# Designing a minibinder against alkylmercury lyase

The target is alkylmercury lyase from a Leptospiraceae bacterium, possibly just one domain of it.

Target sequence: MARKKNNIFIIFEPTCPNYEATCARVEKVIKELGLRIEPILINREAPDAPAFASHFGSPTVLINGQDIDPVDSDGGCRIYTDAQGKQSGLPSEDLIRSALLALK

Starting binder sequence: GRLVEITDEELRERFRDDPASLRRLKEAARRLMETNMRDDEASDEFMDIVERHFRDQVDAEGVYFYYDPNSGTLSLLFRFP

Backbone model:
């Protein structure tokens, strides 16, 4: 019955605007790479949210427990900086792809 | 699906009479995290310990975890339909 599985957590809070776009990007790249992984969405504001989710901002993508762009943050809406120095409220598709390629 | 978290505190209580198995579970989780889930020996040990100690979760579709190597804390997440 038990099987090992790669863990993909997408941690978010609903007041931050970018979690749906983050989910879509992650799922798009999963499909492009032919991976068979279902991300687990964690609303950090839900009453049954896992306790560890309080340590992460929104949106955060964890792959096997590791943040794809680690920063010291206690929460809130995250800012991601791409290779050109441009800031965004969600991780770039290239960042997600680089992180997910490690699972192939 | 529905997620049920077993926190680090709940793990310590459940393994109160078998603390060696909890230490092995945490070491297996650490090795799985560091190898991107590719350490088959760690995977087998992780699942063996989970299956033995969490028989009440046998209907779960999957088991996931979060391990914080800085604090040594572990959470298990069981997913149900």
């Amino acid at each position: 019955m038990a099987r090992k599985k790669n863990n993909i957590f997408i941690i978010f809070e609903p007041t931050c605007p970018n979690y749906e776009a983050t989910c879509a990007r992650v799922e798009k790249v999963i499909k492009e790479l032919g991976l068979r992984i279902e991300p687990i969405l964690i609303n950090r504001e839900a009453p049954d949210a896992p306790a560890f989710a309080s340590h992460f901002g929104s949106p955060t993508v964890l792959i096997n427990g590791q943040d794809i762009d680690p920063v010291d943050s206690d929460g809130g809406c995250r800012i991601y900086t791409d290779a050109q120095g441009k800031q965004s409220g969600l991780p770039s598709e290239d960042l997600i792809r680089s992180a997910l390629l490690a699972l192939k | 699906g529905r997620l049920v978290e077993i926190t680090d505190e709940e793990l310590r209580e459940r393994f109160r009479d078998d603390p060696a198995s909890l230490r092995r579970l945490k070491e297996a989780a650490r090795r799985l995290m560091e190898t991107n889930m590719r350490d088959d020996e760690a995977s087998d040990e992780f699942m063996d310990i989970v299956e033995r100690h969490f028989r009440d979760q046998v209907d779960a579709e999957g088991v996931y975890f979060y391990y914080d190597p800085n604090s040594g804390t572990l959470s298990l997440l069981f997913r149900f339909p």

All structures and outcomes below are model predictions, and none has been tested in an experiment.

1. With Asn36Gln/Met37Phe/Glu61Gln, the binder was predicted to bind more weakly. In the binder's loop, Gln36 kept the hydrogen bond to target Asn64 but lost contact with target Leu103. Phe37 reached more of the target's N-terminal stretch, yet gave up methionine's backbone hydrogen bond to target Lys4. Position 61 stayed clear of the target. The loop may have fitted less well, and the starting design remained the running best.

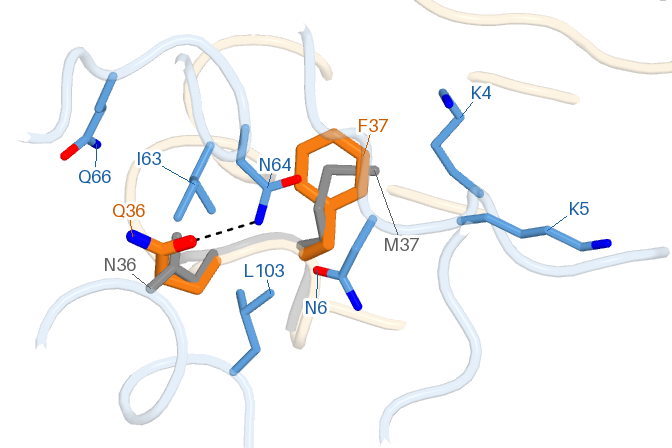
Met37Phe and Asn36Gln near target Lys4, Asn64 and Leu103, with old side chains gray, new ones orange and target residues blue. The close-ups each come from a single predicted structure, whose polar contacts are dashed; some don't hold up in repeat predictions, and the text doesn't count them.

2. Met47Phe/Asp68Ser improved the modelled interface and became the running best. On the binder's third helix, Met47 had touched target Ala2, whereas Phe47 lay against target Arg3 and Lys4. Binder Asp48 and Glu51 gained salt bridges to that arginine, and binder Glu61 paired its backbone with target Ala2. An aromatic ring flanked by acids is a plausible home for arginine, although Ser68, which made no lasting contact, may also have contributed.

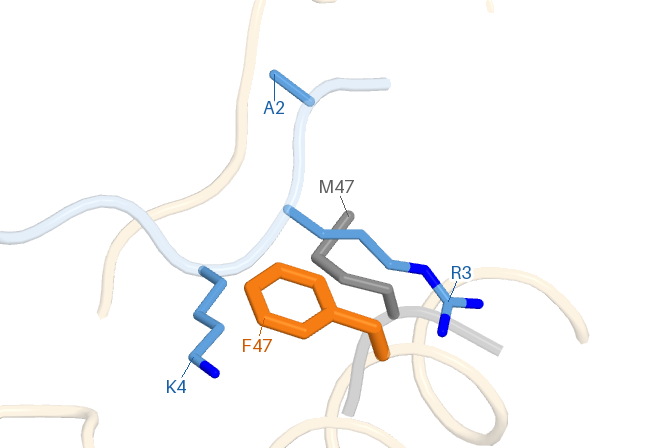
Met47Phe beside target Ala2, Arg3 and Lys4.

3. The predicted effect of Ser43Tyr was positive, and it was carried forward. The short serine, on the same helix, had not held on to the target. Tyrosine rested against target Arg3 and Lys5 and hydrogen-bonded to the backbone of Arg3. Its reach and polar tip probably suited this stretch, which offers both long side chains and exposed backbone.

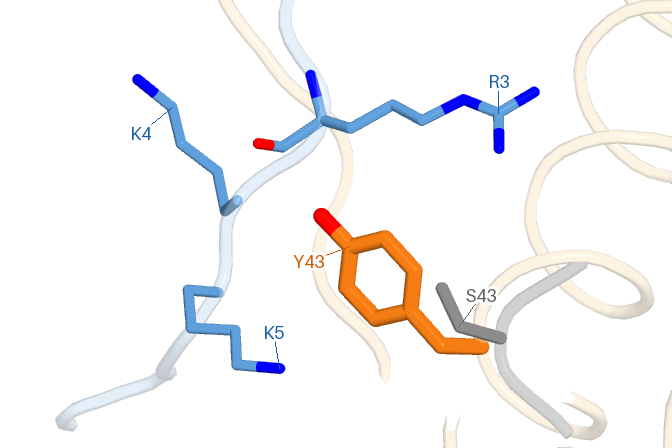
Ser43Tyr with target Arg3, Lys4 and Lys5.

4. Leu77Gln left predicted binding about the same and was not kept. Leucine, on the binder's third strand, had nestled against target Phe9, Pro50 and Phe52, while glutamine retained only Phe52. Binder Leu3 picked up target Ile42, which may have compensated for the thinner hydrophobic contact.

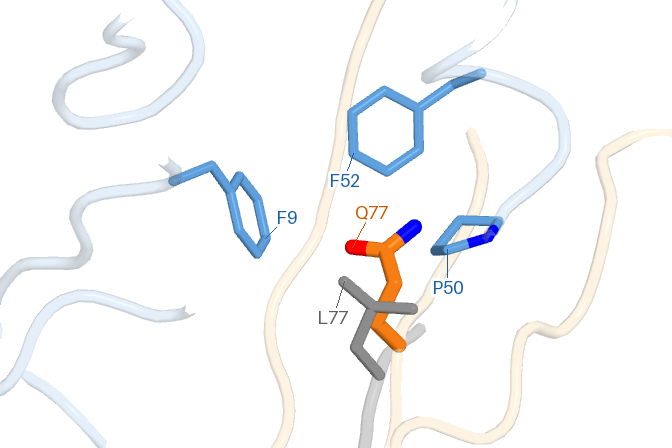
Leu77Gln with target Phe9, Pro50 and Phe52.

5. The modelled interface deteriorated sharply with Met33Asn/Asp44Asn/Gly62Tyr. Asn33 preserved a backbone hydrogen bond to target Gln66, but neutral Asn44 could not keep the salt bridge to target Arg3. Tyr62 put a large ring against target Ala2 and Lys4, which glycine had only brushed. The binder's loop also lost hydrogen bonds to target Asn64 and Lys5. Lost charge or crowding could explain the result.

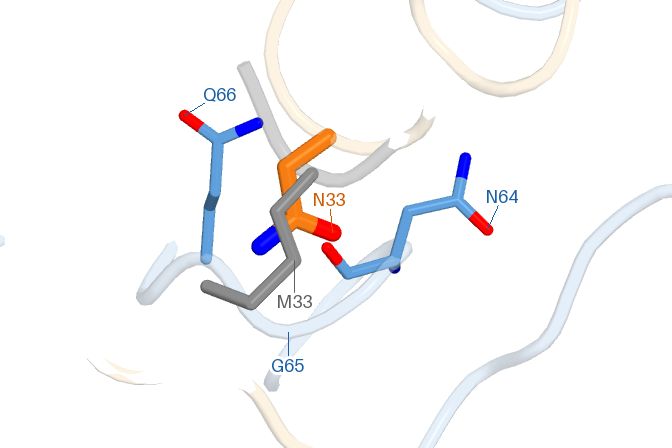
Met33Asn near target Asn64, Gly65 and Gln66.

6. Met33Asn alone made no clear difference to predicted binding, so the running best stood. This residue on the binder's second helix traded its backbone bond to target Gln66 for contact with target Asn64, amid small gains and losses nearby. That pointed to the other two changes, or the combination, as the problem in design 5.

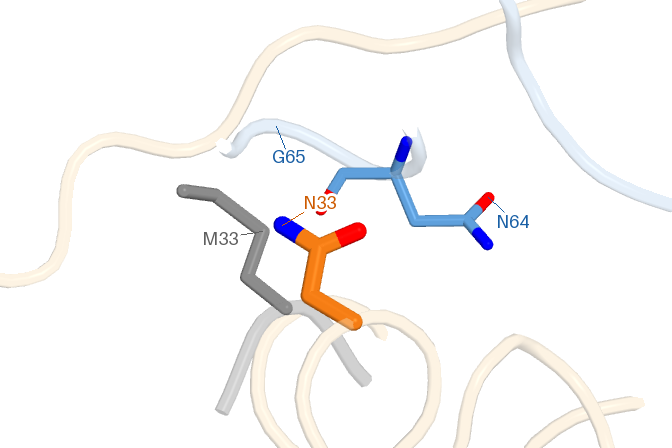
Met33Asn beside target Asn64 and Gly65.

7. Phe47Val was predicted to weaken binding. Valine no longer reached target Arg3, and the salt bridges from binder Asp48 and Glu51 to that arginine disappeared too. The ring may have been holding the arginine where the acids could meet it.

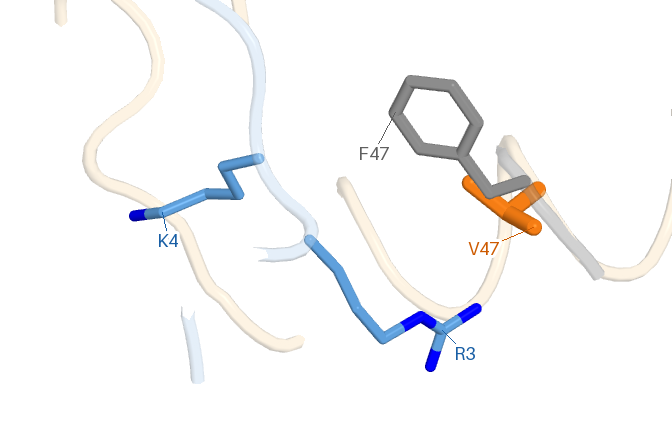
Phe47Val with target Arg3 and Lys4.

8. For Glu34Thr/Asn36Tyr, the predicted effect was strongly negative. Thr34 dropped glutamate's glancing contact with target Gln66. Tyr36 leaned on target Ile63, Ala102 and Leu103, but the hydrogen bond to target Asn64 was gone. Extra hydrophobic contact may have been a poor exchange for a small, well-placed amide, though neither change was tried alone.

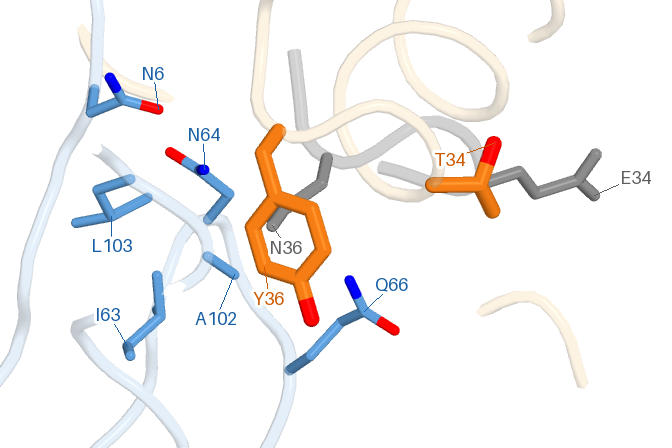
Asn36Tyr and Glu34Thr near target Ile63, Asn64, Gln66, Ala102 and Leu103.

9. The binder carrying Phe47Glu/Val63Met/Tyr64Phe was predicted to bind more weakly. Glu47 made no lasting contact with target Arg3 despite their opposite charges, and binder Asp48 lost its bridge there. On the binder's second strand, Met63 let go of target Met1, while Phe64 kept target Asn7 and Ile40 but lost Lys4 and Phe9. Any of these losses could have mattered.

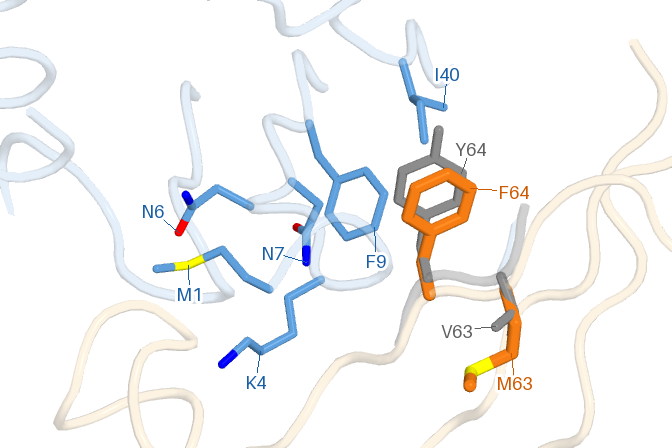
Tyr64Phe and Val63Met with target Met1, Lys4, Asn7, Phe9 and Ile40.

10. Asn36Leu/Tyr66Phe made the modelled interface deteriorate badly. Leu36 touched target Ala102 but had no side-chain group to hydrogen-bond with target Asn64, echoing design 8. Phe66, on the second strand, stayed against target Phe52, Phe56 and Gly65 while losing Leu62. Both changes removed a polar group, and their costs could not be separated.

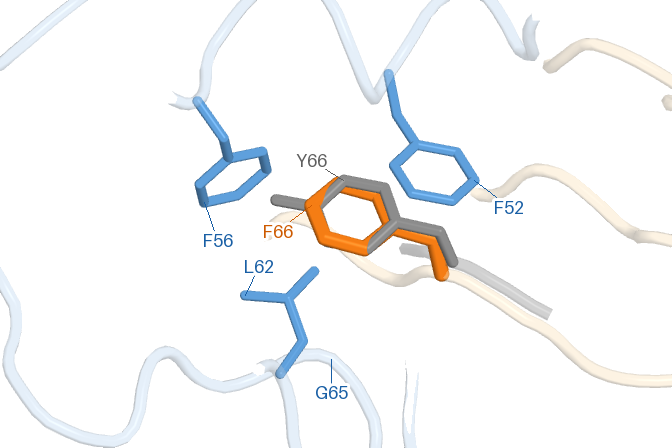
Tyr66Phe among target Phe52, Phe56, Leu62 and Gly65.

11. Ser75Trp had a negative predicted effect. On the third strand, serine had only grazed target Phe52, and tryptophan made fuller contact with it. Elsewhere, the backbone pairing of binder Glu61 with target Ala2 gave way to one between binder Val58 and target Met1. The local contacts did not explain the decline.

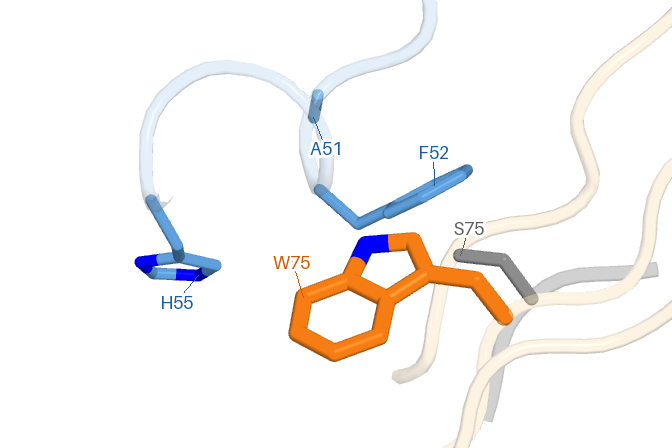
Ser75Trp near target Ala51, Phe52 and His55.

12. With Asp44Leu/Val63Ser/Tyr64Phe, predicted binding was much weaker. Leu44 exchanged the salt bridge to target Arg3 for contact with target Met1, which Ser63 released, and Phe64 lost target Lys4. The binder shifted on the target, and its Phe47 and Asp48 also parted from Arg3. Disruption around that arginine was a likely contributor.

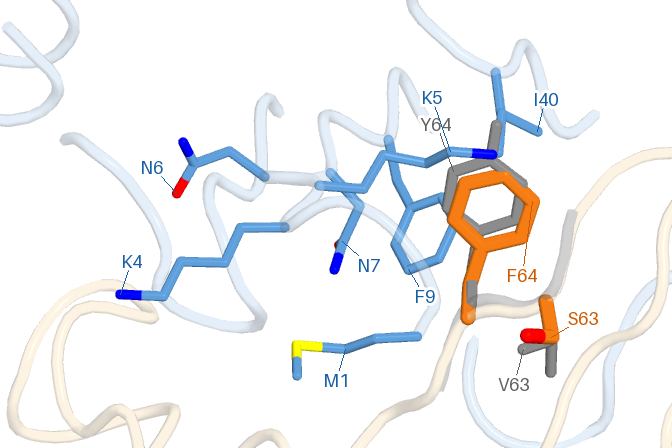
Tyr64Phe and Val63Ser with target Met1, Lys4, Asn7, Phe9 and Ile40.

13. The modelled interface deteriorated with Glu51Asp/Gly62Asn/Leu77Ile. The shorter Asp51 lost its salt bridge to target Arg3, as did binder Asp44. Asn62 merely skimmed target Lys5, and Ile77 kept target Phe52 without Phe9 or Pro50. Since Gln77 had shed the same contacts at no clear cost, the trouble may have lain elsewhere.

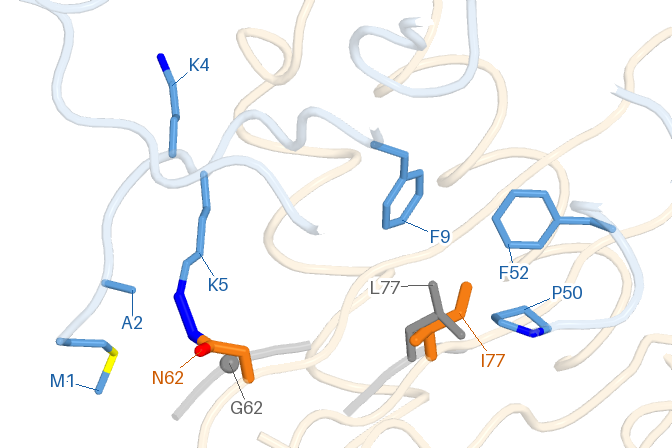
Leu77Ile and Gly62Asn with target Lys5, Phe9, Pro50 and Phe52.

14. On its own, Glu51Asp was predicted to bind about as tightly as the running best, and was not adopted. This time aspartate did bridge to target Arg3, although binder Asp44 again lost its bridge. The acids seemed to have some slack, and the shorter side chain alone did not account for design 13.

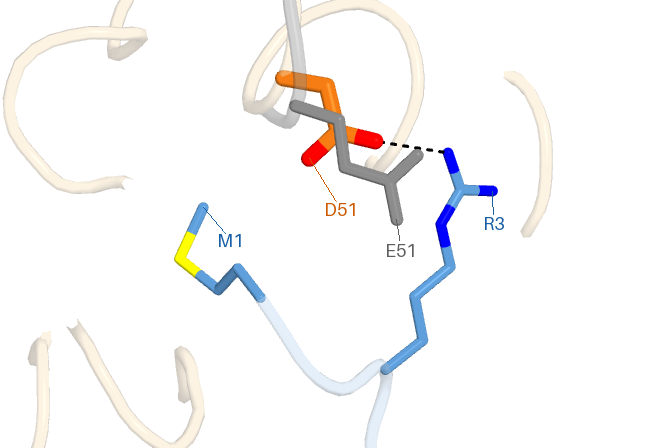
Glu51Asp with target Met1 and Arg3.

15. Tyr66Met gave weaker predicted binding. Methionine kept tyrosine's contacts with target Phe52, Phe56, Leu62 and Gly65 and added Phe9, while the backbone pairing at the target's N-terminus rearranged as in design 11. A flexible chain may have filled this aromatic patch less well than a rigid tyrosine, even while touching more of it.

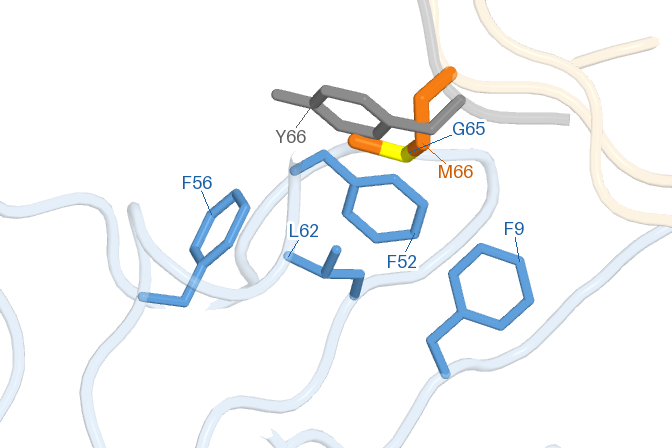
Tyr66Met among target Phe9, Phe52, Phe56, Leu62 and Gly65.

16. Pro19Arg/Met33Asn/Asp59Gly was predicted to bind more tightly and became the running best. Asn33 again moved from target Gln66 to Asn64. Binder Phe65 gained a backbone hydrogen bond to target Asn7, and binder Asn36 and Arg38 engaged target Leu103. Arg19, in the second helix, and Gly59, in a loop, made no lasting target contact. Because Met33Asn alone had been neutral, they may have helped indirectly through the binder's shape.

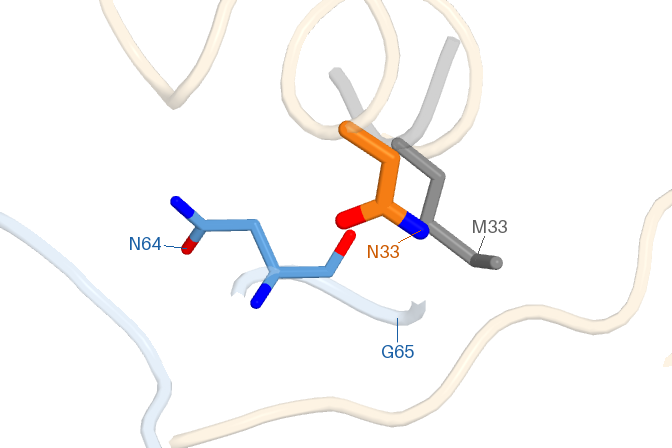
Met33Asn next to target Asn64 and Gly65.

17. The predicted effect of Phe47Leu/Phe65Met/Phe78Leu was negative. Each ring gave way to a side chain that only brushed its target partner: Leu47 at Arg3, Met65 at Asn7 and Leu78 at Met1. The backbone hydrogen bond to target Asn7 also went. New contacts from binder Met37 and Asp40 apparently did not make up for the looser fit.

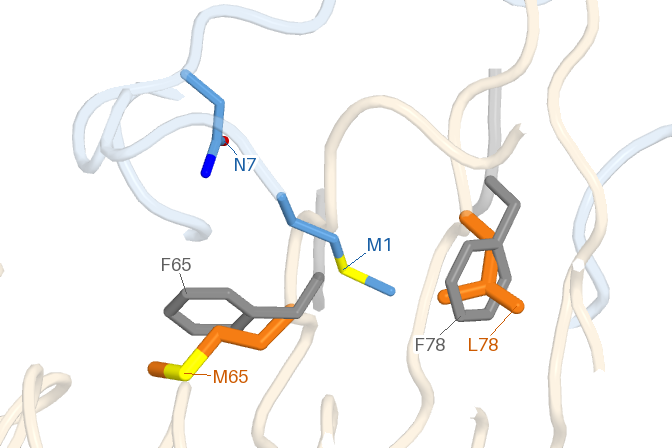
Phe65Met and Phe78Leu with target Met1 and Asn7.

18. Phe47Leu/Glu51Phe/Ala60Ser left the modelled interface about level, and the running best stayed. Leu47 and Phe51 both lost target Arg3, as did binder Asp44, and Ser60 lost a faint contact with target Met1. Meanwhile, binder Met37 gained a backbone hydrogen bond to target Lys4, and binder Asp40 a salt bridge to it. A grip on the lysine may have stood in for much of the grip on the arginine.

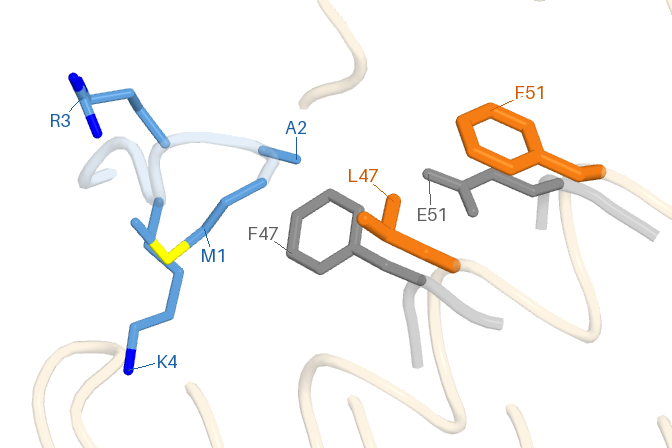
Phe47Leu and Glu51Phe near target Met1, Ala2, Arg3 and Lys4.

19. With Phe47Leu/Gly62Asp, the binder was predicted to bind far more weakly. Leu47 left target Arg3 and only grazed Ala2. Asp62 formed a salt bridge to target Lys5, but binder Asp44 and Asp48 lost theirs to Arg3, and binder Glu61 lost its backbone pairing with Ala2. As Leu47 had been tolerated in design 18, suspicion fell on Asp62, whose side chain may have displaced the target's N-terminal stretch.

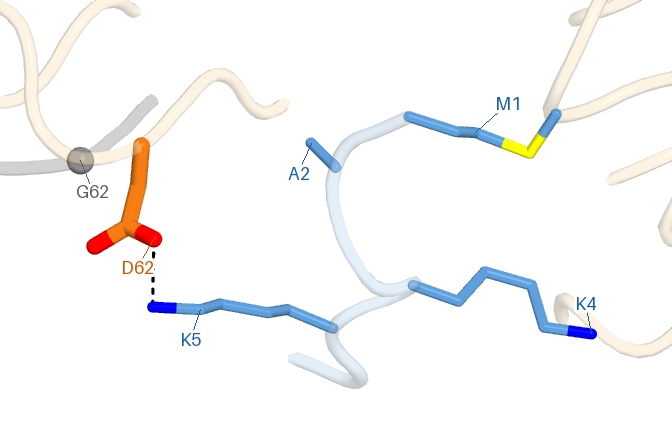
Gly62Asp with target Met1, Ala2, Lys4 and Lys5.

The best design overall was design 16, carrying Pro19Arg/Met33Asn/Ser43Tyr/Phe47 in place of Met47, together with Asp59Gly/Asp68Ser. It was predicted to bind far more tightly than the starting design, with a confidently modelled interface.

Final binder sequence: GRLVEITDEELRERFRDDRASLRRLKEAARRLNETNMRDDEAYDEFFDIVERHFRDQVGAEGVYFYYSPNSGTLSLLFRFP

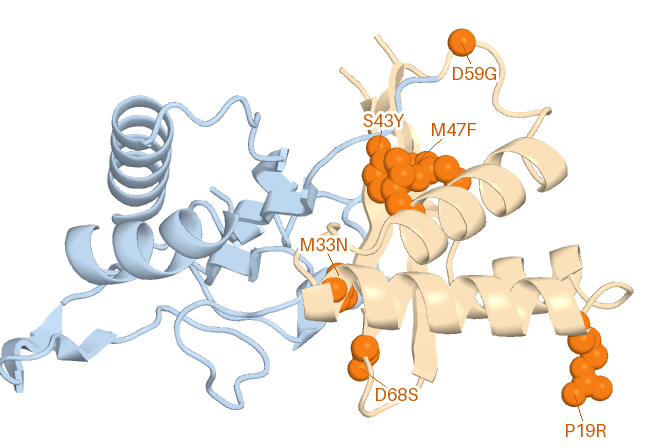
The whole final complex, with the target pale blue, the binder pale orange and side chains that differ from the start as orange spheres.

The predictions favor a binder that holds the target's basic N-terminal stretch. Around target Arg3, that means tyrosine at binder position 43, preferably phenylalanine at 47, and acids at 44, 48 and 51, with some latitude at 51. Binder Val63 and Phe78 cover target Met1.

On the target's hydrophobic face, the models favor binder Tyr66 against Phe52, Phe56 and Leu62, and binder Tyr64 against Phe9 and Ile40, with position 77 more forgiving. Polar anchors complete the interface: binder Asn36 to target Asn64, binder Arg38 to the target's C-terminal backbone, binder Glu5 to the backbone of target Ala51, and binder Arg79 to target Glu38.

The predictions argue against valine at binder position 47, methionine at 66 and tryptophan at 75. Every design that replaced binder Asn36, Asp44, Gly62 or Tyr64 also fared worse, though always alongside other changes, so these are best kept as a precaution. Extra contact alone was no guide to a better modelled interface.